# Side-chain substitutions in a minibinder against a Streptomyces TetR family protein

The target is a Streptomyces protein containing the C-terminal domain of a TetR family transcriptional regulator; the sequence shown may be a single domain of it. The site is mostly helical, with aromatic and aliphatic side chains among charged ones, and includes a loop near the N-terminus.

Target sequence: MQADDPVEAIDAFFALWRDRLVESGFRSGCPIVAVAVETNDEAPQLARSAATVFARWQEALAALFVRHGLPEERGKRLSAFIIAAVEGAVIMCRAEQSTAPLEATATEIHDLLAYTLRDRPGTGHPPQL

The starting binder has 63 residues and meets the site mainly through its first two helices.

Starting sequence: MSALFQMAETLVELIEEVDDPDTKEDILELAEFFAQYAEEKGEDDEDEVDELFEEINAFYYRR

The two are predicted to dock like this:
């Protein structure tokens, strides 16, 4: 089994957020966003720690994309985009009391990744020889 | 290590810096979600996953 498939990993990432929203009755958002927004006036070291979490999450996704053939800079931009999109969609889901914004976002990201990686690395392809 | 596993580890590291119990609980719950999804994919070493869950559980007893 090919481990670490990026489309499957990103689908799981979105499913995680969907399940968290449903399980909490749309009351729980992202605690990292809450830390980043609420504490910049009173606990700047905590805000820096939140920024570190977002940076580390982006690094993990970028490494995944680069392993699967994306140039490093494109992998970084895509990772930042996906995390920003998830966080924004979660906020919208809470405001709307619906998973629809997250599902729409997940569909667009899924299609983007599937298209971007349509010439996947040669695992499982016939050898050239 | 999978991306979901790494994301969970990053969340656990943040908990050390949080004093507010409600915020700590929210971060722990999110870390548990990431760890559970990483476990379900089965792409990580089982001993490492078990250790991550043990660490998460230890925070529940410390708060």

All structures and outcomes here are computed, so experiments might show different effects on binding. Each variant is made from the best design so far and compared with it, and every substitution is in the binder.

## p.Asp26Phe

Asp26, in the binder's second helix, rests against target Pro31. Replacing it with phenylalanine is predicted to be very harmful. The variant cannot be placed on the target with confidence, which suggests that a large ring does not fit where the short acidic side chain sits.

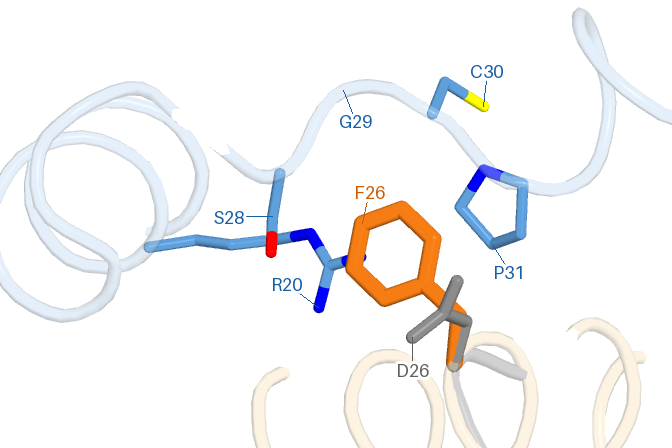
p.Asp26Phe, overlaid on the earlier pose near target Arg20 and Pro31, with the old side chain gray, the new one orange and target residues blue. Throughout, dashed lines are the polar contacts of just the one model drawn; a bond that most other predictions lack is treated as absent in the text.

## p.Thr10Ala

In the first helix, Thr10 lies against target Val53, Arg56 and Trp57. The alanine variant ranks higher and becomes the best design so far. Ala10 touches only Arg56, so added contact is not the explanation. Alanine favors a helix more than threonine does, and its small size may let the two surfaces settle together.

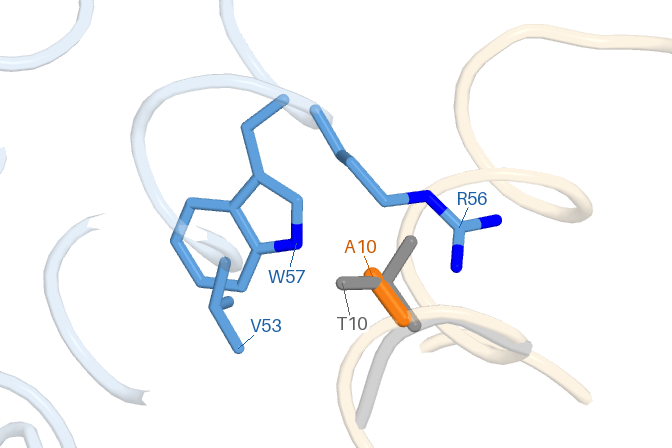
p.Thr10Ala beside target Val53, Arg56 and Trp57.

## p.Glu43Gln

Glu43, in a binder loop, sits near the like charge of target Asp4. Glutamine is predicted to be harmless, with no real gain, and is not kept. It hydrogen-bonds to the backbone of target Ala3, while the binder's own Ala3 gains a backbone hydrogen bond to target Asp4. Removing the charge appears insufficient by itself.

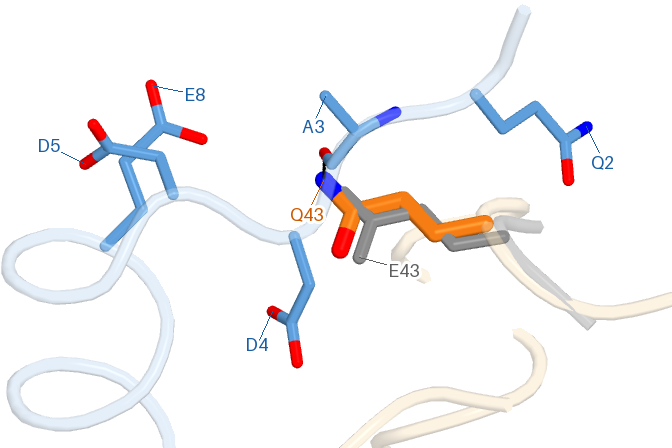
p.Glu43Gln with target Gln2, Ala3, Asp4, Asp5 and Glu8.

## p.Ala3Trp/p.Ile27Asn

Binder Ala3, early in the first helix, touches target Ala60, and Ile27, in the second, touches target Pro31. Together the substitutions rank far lower. Trp3 reaches target Ala9, Phe13 and Leu61, and Asn27 stays against Pro31, but binder Leu4 loses target Phe13 and binder Tyr37 loses target Ala15. The indole may crowd its neighbor, or the amide may suit a nonpolar spot poorly; the two effects cannot be separated.

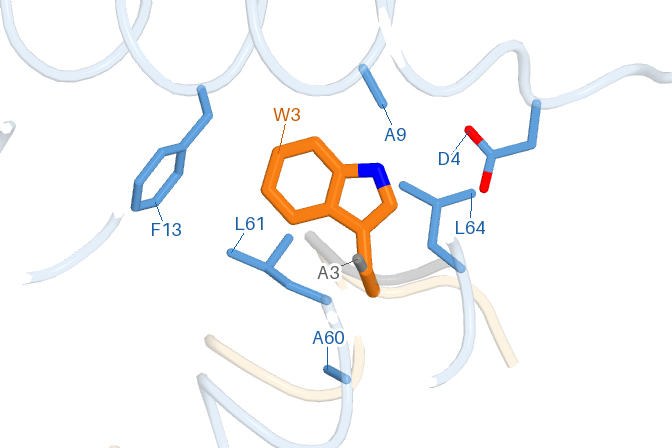
p.Ala3Trp among target Ala9, Phe13, Ala60 and Leu61.

## p.Glu13Gln

Glu13 of the first helix forms a salt bridge with target Arg56. With glutamine the rank is essentially unchanged, and glutamate stays. The amide hydrogen-bonds to the same arginine, so a neutral polar partner seems adequate.

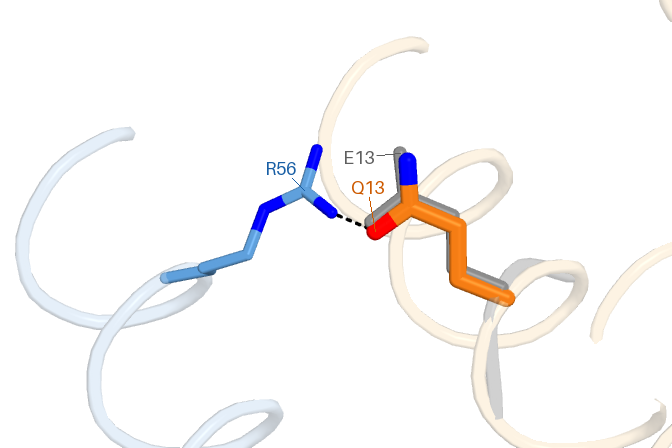
p.Glu13Gln next to target Arg56.

## p.Thr23His/p.Ile27Leu

Both positions lie in the second helix, where Thr23 grazes target Val35 and Ile27 contacts target Pro31. The pair is predicted to be helpful, and both substitutions are carried forward. His23 lies against Val35 and hydrogen-bonds to target Glu38, while Leu27 keeps the proline contact. Histidine's longer reach is a plausible cause, as is leucine's greater preference for helices, but neither is tested alone.

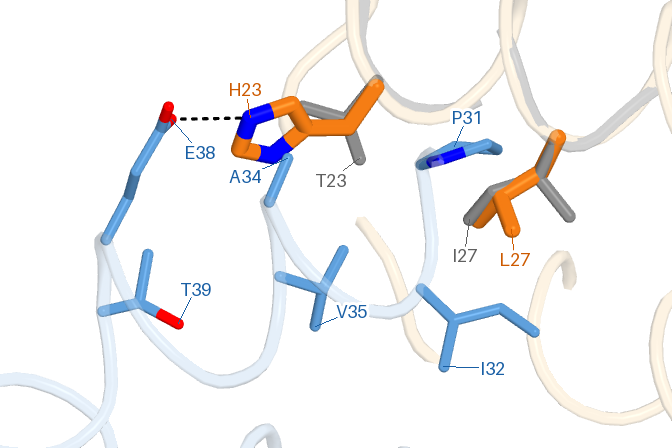
p.Thr23His/p.Ile27Leu near target Pro31, Val35 and Glu38.

## p.Tyr61Asn

Tyr61, in the third helix, has no lasting contact with the target. Asparagine is predicted to be harmless but no better, and is not adopted. It also stays clear of the target, which probably explains the indifference.

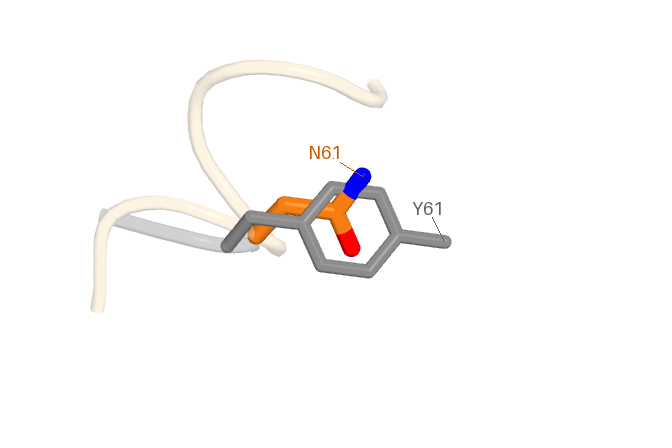
p.Tyr61Asn, with no target residue near enough to draw.

## p.Asp26Phe in the updated binder

Asp26 still lies against target Pro31, now with His23 and Leu27 as binder neighbors. Phenylalanine again ranks far lower and yields no reliable binding mode. The intervening substitutions do not seem to make room for the ring.

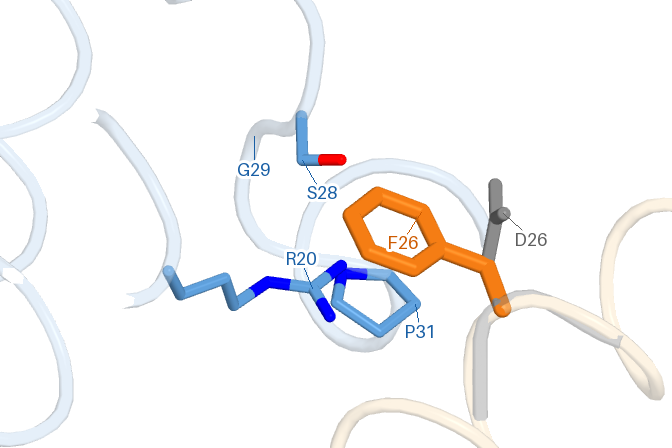
p.Asp26Phe overlaid on the earlier pose, near target Arg20, Ser28, Gly29 and Pro31.

## p.Glu17Lys

Toward the end of the first helix, Glu17 hydrogen-bonds to target Ser49. Reversing its charge leaves the rank about level, so glutamate remains. Lys17 only brushes target Leu46 and Ser49, implying that the original hydrogen bond contributes little.

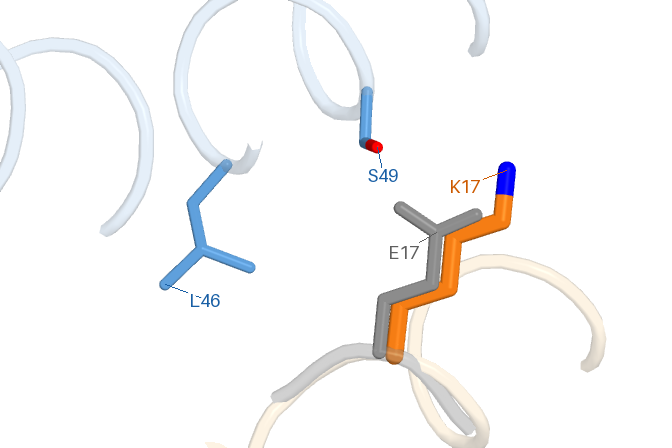
p.Glu17Lys beside target Leu46 and Ser49.

## p.Leu30Ile

Leu30, midway along the second helix, fits against target Trp17, Arg20 and Pro31. Its isomer isoleucine is predicted to be strongly harmful. Ile30 keeps all three partners, but binder Phe33 loses target Glu23, and binder Tyr37 gives up its hydrogen bond to target Asp19 and touches target Ala12. Branching next to the backbone may shift the helix enough to disturb contacts one and two turns away.

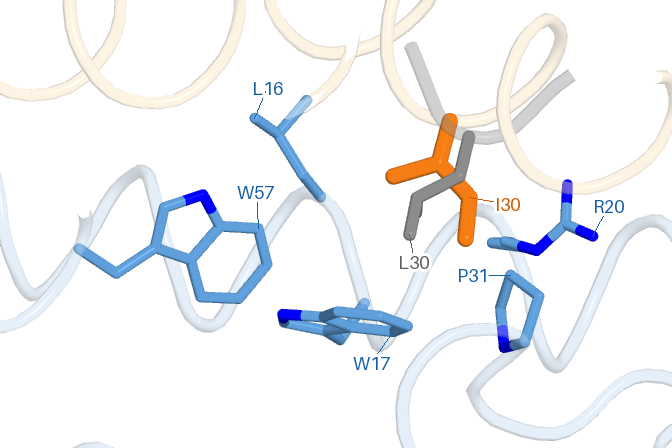
p.Leu30Ile against target Trp17, Arg20 and Pro31.

## p.Tyr37Ile

Further along that helix, Tyr37 contacts target Leu16 and Asp19 and hydrogen-bonds to the aspartate. The isoleucine variant ranks much lower. Ile37 retains only Leu16, while binder Phe33 loses target Asp19 and binder Phe34 loses target Trp17. Tyrosine probably suits this spot because it offers a ring to the leucine and a hydroxyl to the carboxylate.

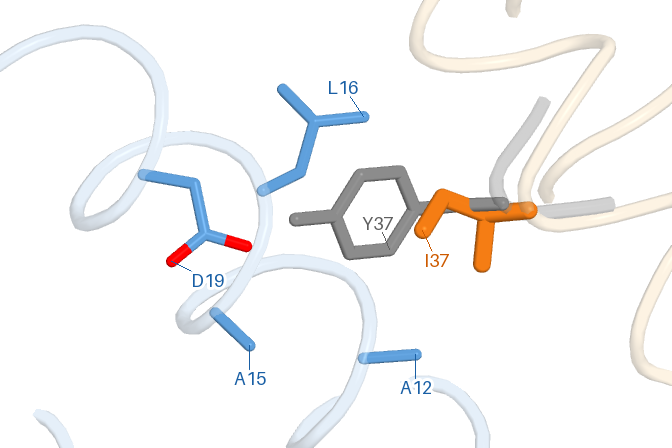
p.Tyr37Ile with target Ala12, Ala15, Leu16 and Asp19.

## p.Ala10Val/p.Leu14Pro

In the first helix, Ala10 touches target Arg56, and Leu14 covers target Ser49 and Val53. This combination is predicted to be very harmful. Val10 contacts target Val53, Arg56 and Trp57, as threonine did, whereas Pro14 hardly reaches its partners. Proline lacks the backbone hydrogen that a helix needs and is the likelier cause, although valine may contribute.

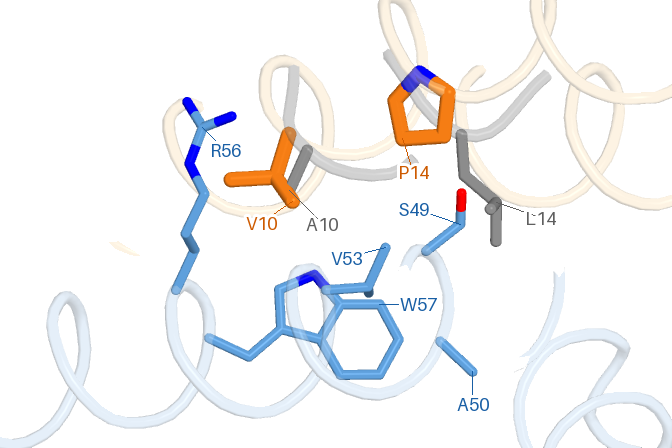
p.Ala10Val/p.Leu14Pro facing target Ser49, Val53, Arg56 and Trp57.

## p.Val18Asn/p.Asp26Val

Val18, in the loop after the first helix, lightly touches target Val35 and Leu46, and Asp26 adjoins target Pro31. The double variant ranks far lower, and its position on the target is uncertain. A nonpolar residue at position 26 again accompanies a poor result, so aspartate's polarity may matter as well as its size, but Asn18 could also be responsible.

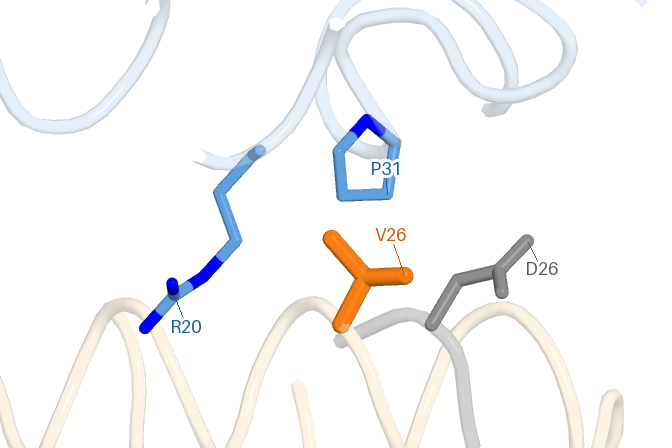
p.Asp26Val near target Arg20 and Pro31.

## p.Leu27Met

Leu27 sits against target Pro31. A large drop in rank follows its replacement with methionine. Met27 additionally reaches target Ile32 and binder Leu30 gains target Trp57, but binder Phe34 loses target Trp17. The longer, more flexible side chain may reseat the second helix unfavorably despite the added contacts.

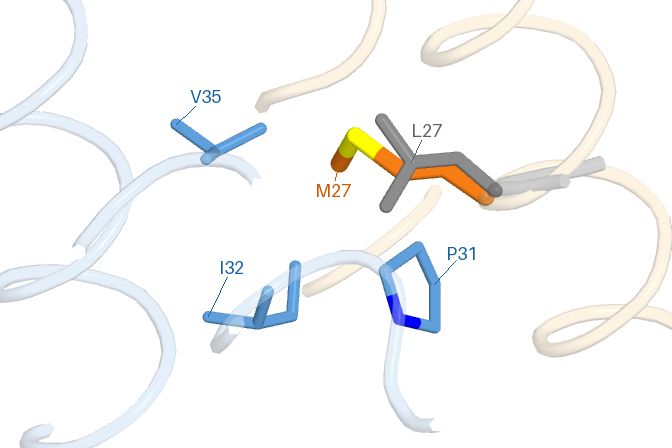
p.Leu27Met beside target Pro31, Ile32 and Val35.

## p.Leu14Gln

Leu14 lies over target Ser49 and Val53. Glutamine here is predicted to be harmful. Gln14 keeps both partners, adds target Thr52 and hydrogen-bonds to Ser49, yet binder Glu17 and His23 lose their hydrogen bonds to target Ser49 and Glu38, respectively. An amide is probably a poorer cover for the valine than leucine is.

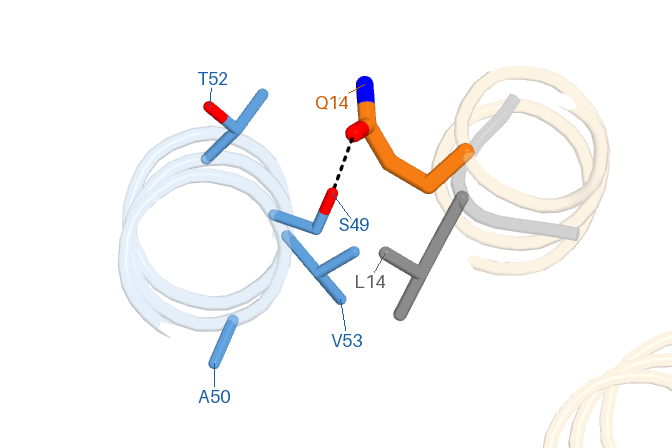
p.Leu14Gln against target Ser49, Thr52 and Val53.

## p.Glu43Leu

In the best design so far, loop residue Glu43 touches target Ala3 and lies near the like charge of target Glu8. Leucine ranks higher and is retained. Leu43 nestles against target Gln2, Ala3 and Asp4, and binder Ala3 gains a backbone hydrogen bond to target Asp4. Glutamine also removed the charge and brought that bond without benefit, so nonpolar packing is the more likely source of the gain.

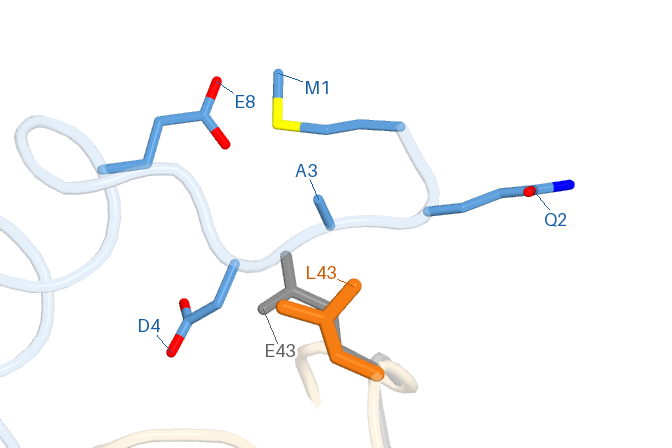
p.Glu43Leu with target Gln2, Ala3, Asp4 and Glu8.

## p.Leu4Phe

Leu4, near the start of the first helix, contacts target Phe13. Enlarging it to phenylalanine is predicted to be harmful, and leucine stays. Phe4 adds target Ala12, but binder Ala3 trades its backbone hydrogen bond to target Asp4 for contact with target Ala60. The ring may displace this end of the helix.

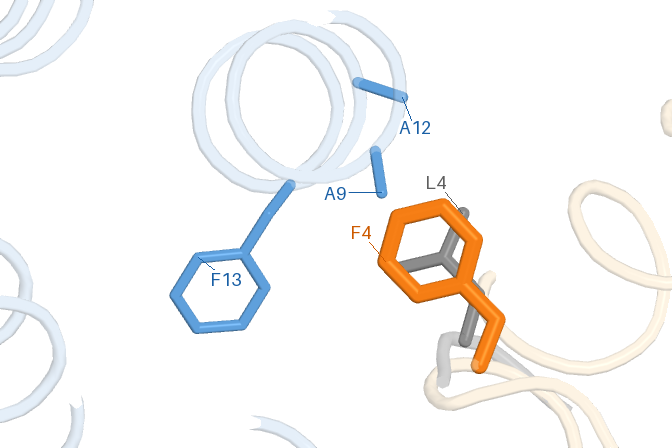
p.Leu4Phe beside target Ala9, Ala12 and Phe13.

## The resulting design

The best design overall carries p.Thr10Ala/p.Thr23His/p.Ile27Leu/p.Glu43Leu. It ranks far higher than the starting binder, and its interface is predicted with confidence.

Final sequence: MSALFQMAEALVELIEEVDDPDHKEDLLELAEFFAQYAEEKGLDDEDEVDELFEEINAFYYRR

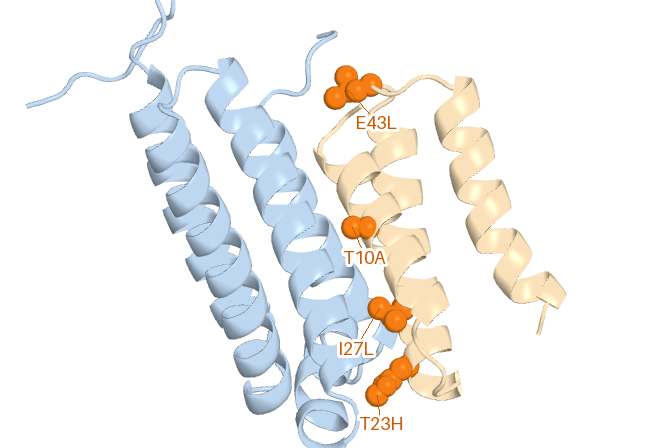
The final complex, with the target pale blue, the binder pale orange and side chains that differ from the start as orange spheres.

## What the target wants from a binder

The predictions favor a nonpolar core in which binder Leu4, Met7, Leu11, Leu30 and Phe34 cover target Phe13, Trp17, Ile32 and Trp57, with binder Phe33 alongside at target Leu16 and Arg20. Of these, only positions 4 and 30 are varied, and both prefer leucine. Position 14 also favors leucine, over target Val53, and position 10 favors a small alanine.

Along the second helix, the modelled interface prefers aspartate at position 26 and tyrosine at 37, where it can hydrogen-bond to target Asp19. His23 and Leu27 are favored as a pair. In the loop, position 43 does best with leucine against the target's N-terminal residues. Binder positions 13, 17 and 61 tolerate the polar replacements tried.

The predictions argue against an aromatic ring at position 26 or 4, isoleucine at 30 or 37, methionine at 27, and glutamine or probably proline at 14. Extra contacts are a poor guide, since several lower-ranked variants gain them while neighboring residues lose their own. The favored side chains fit their local space and leave the surrounding contacts intact.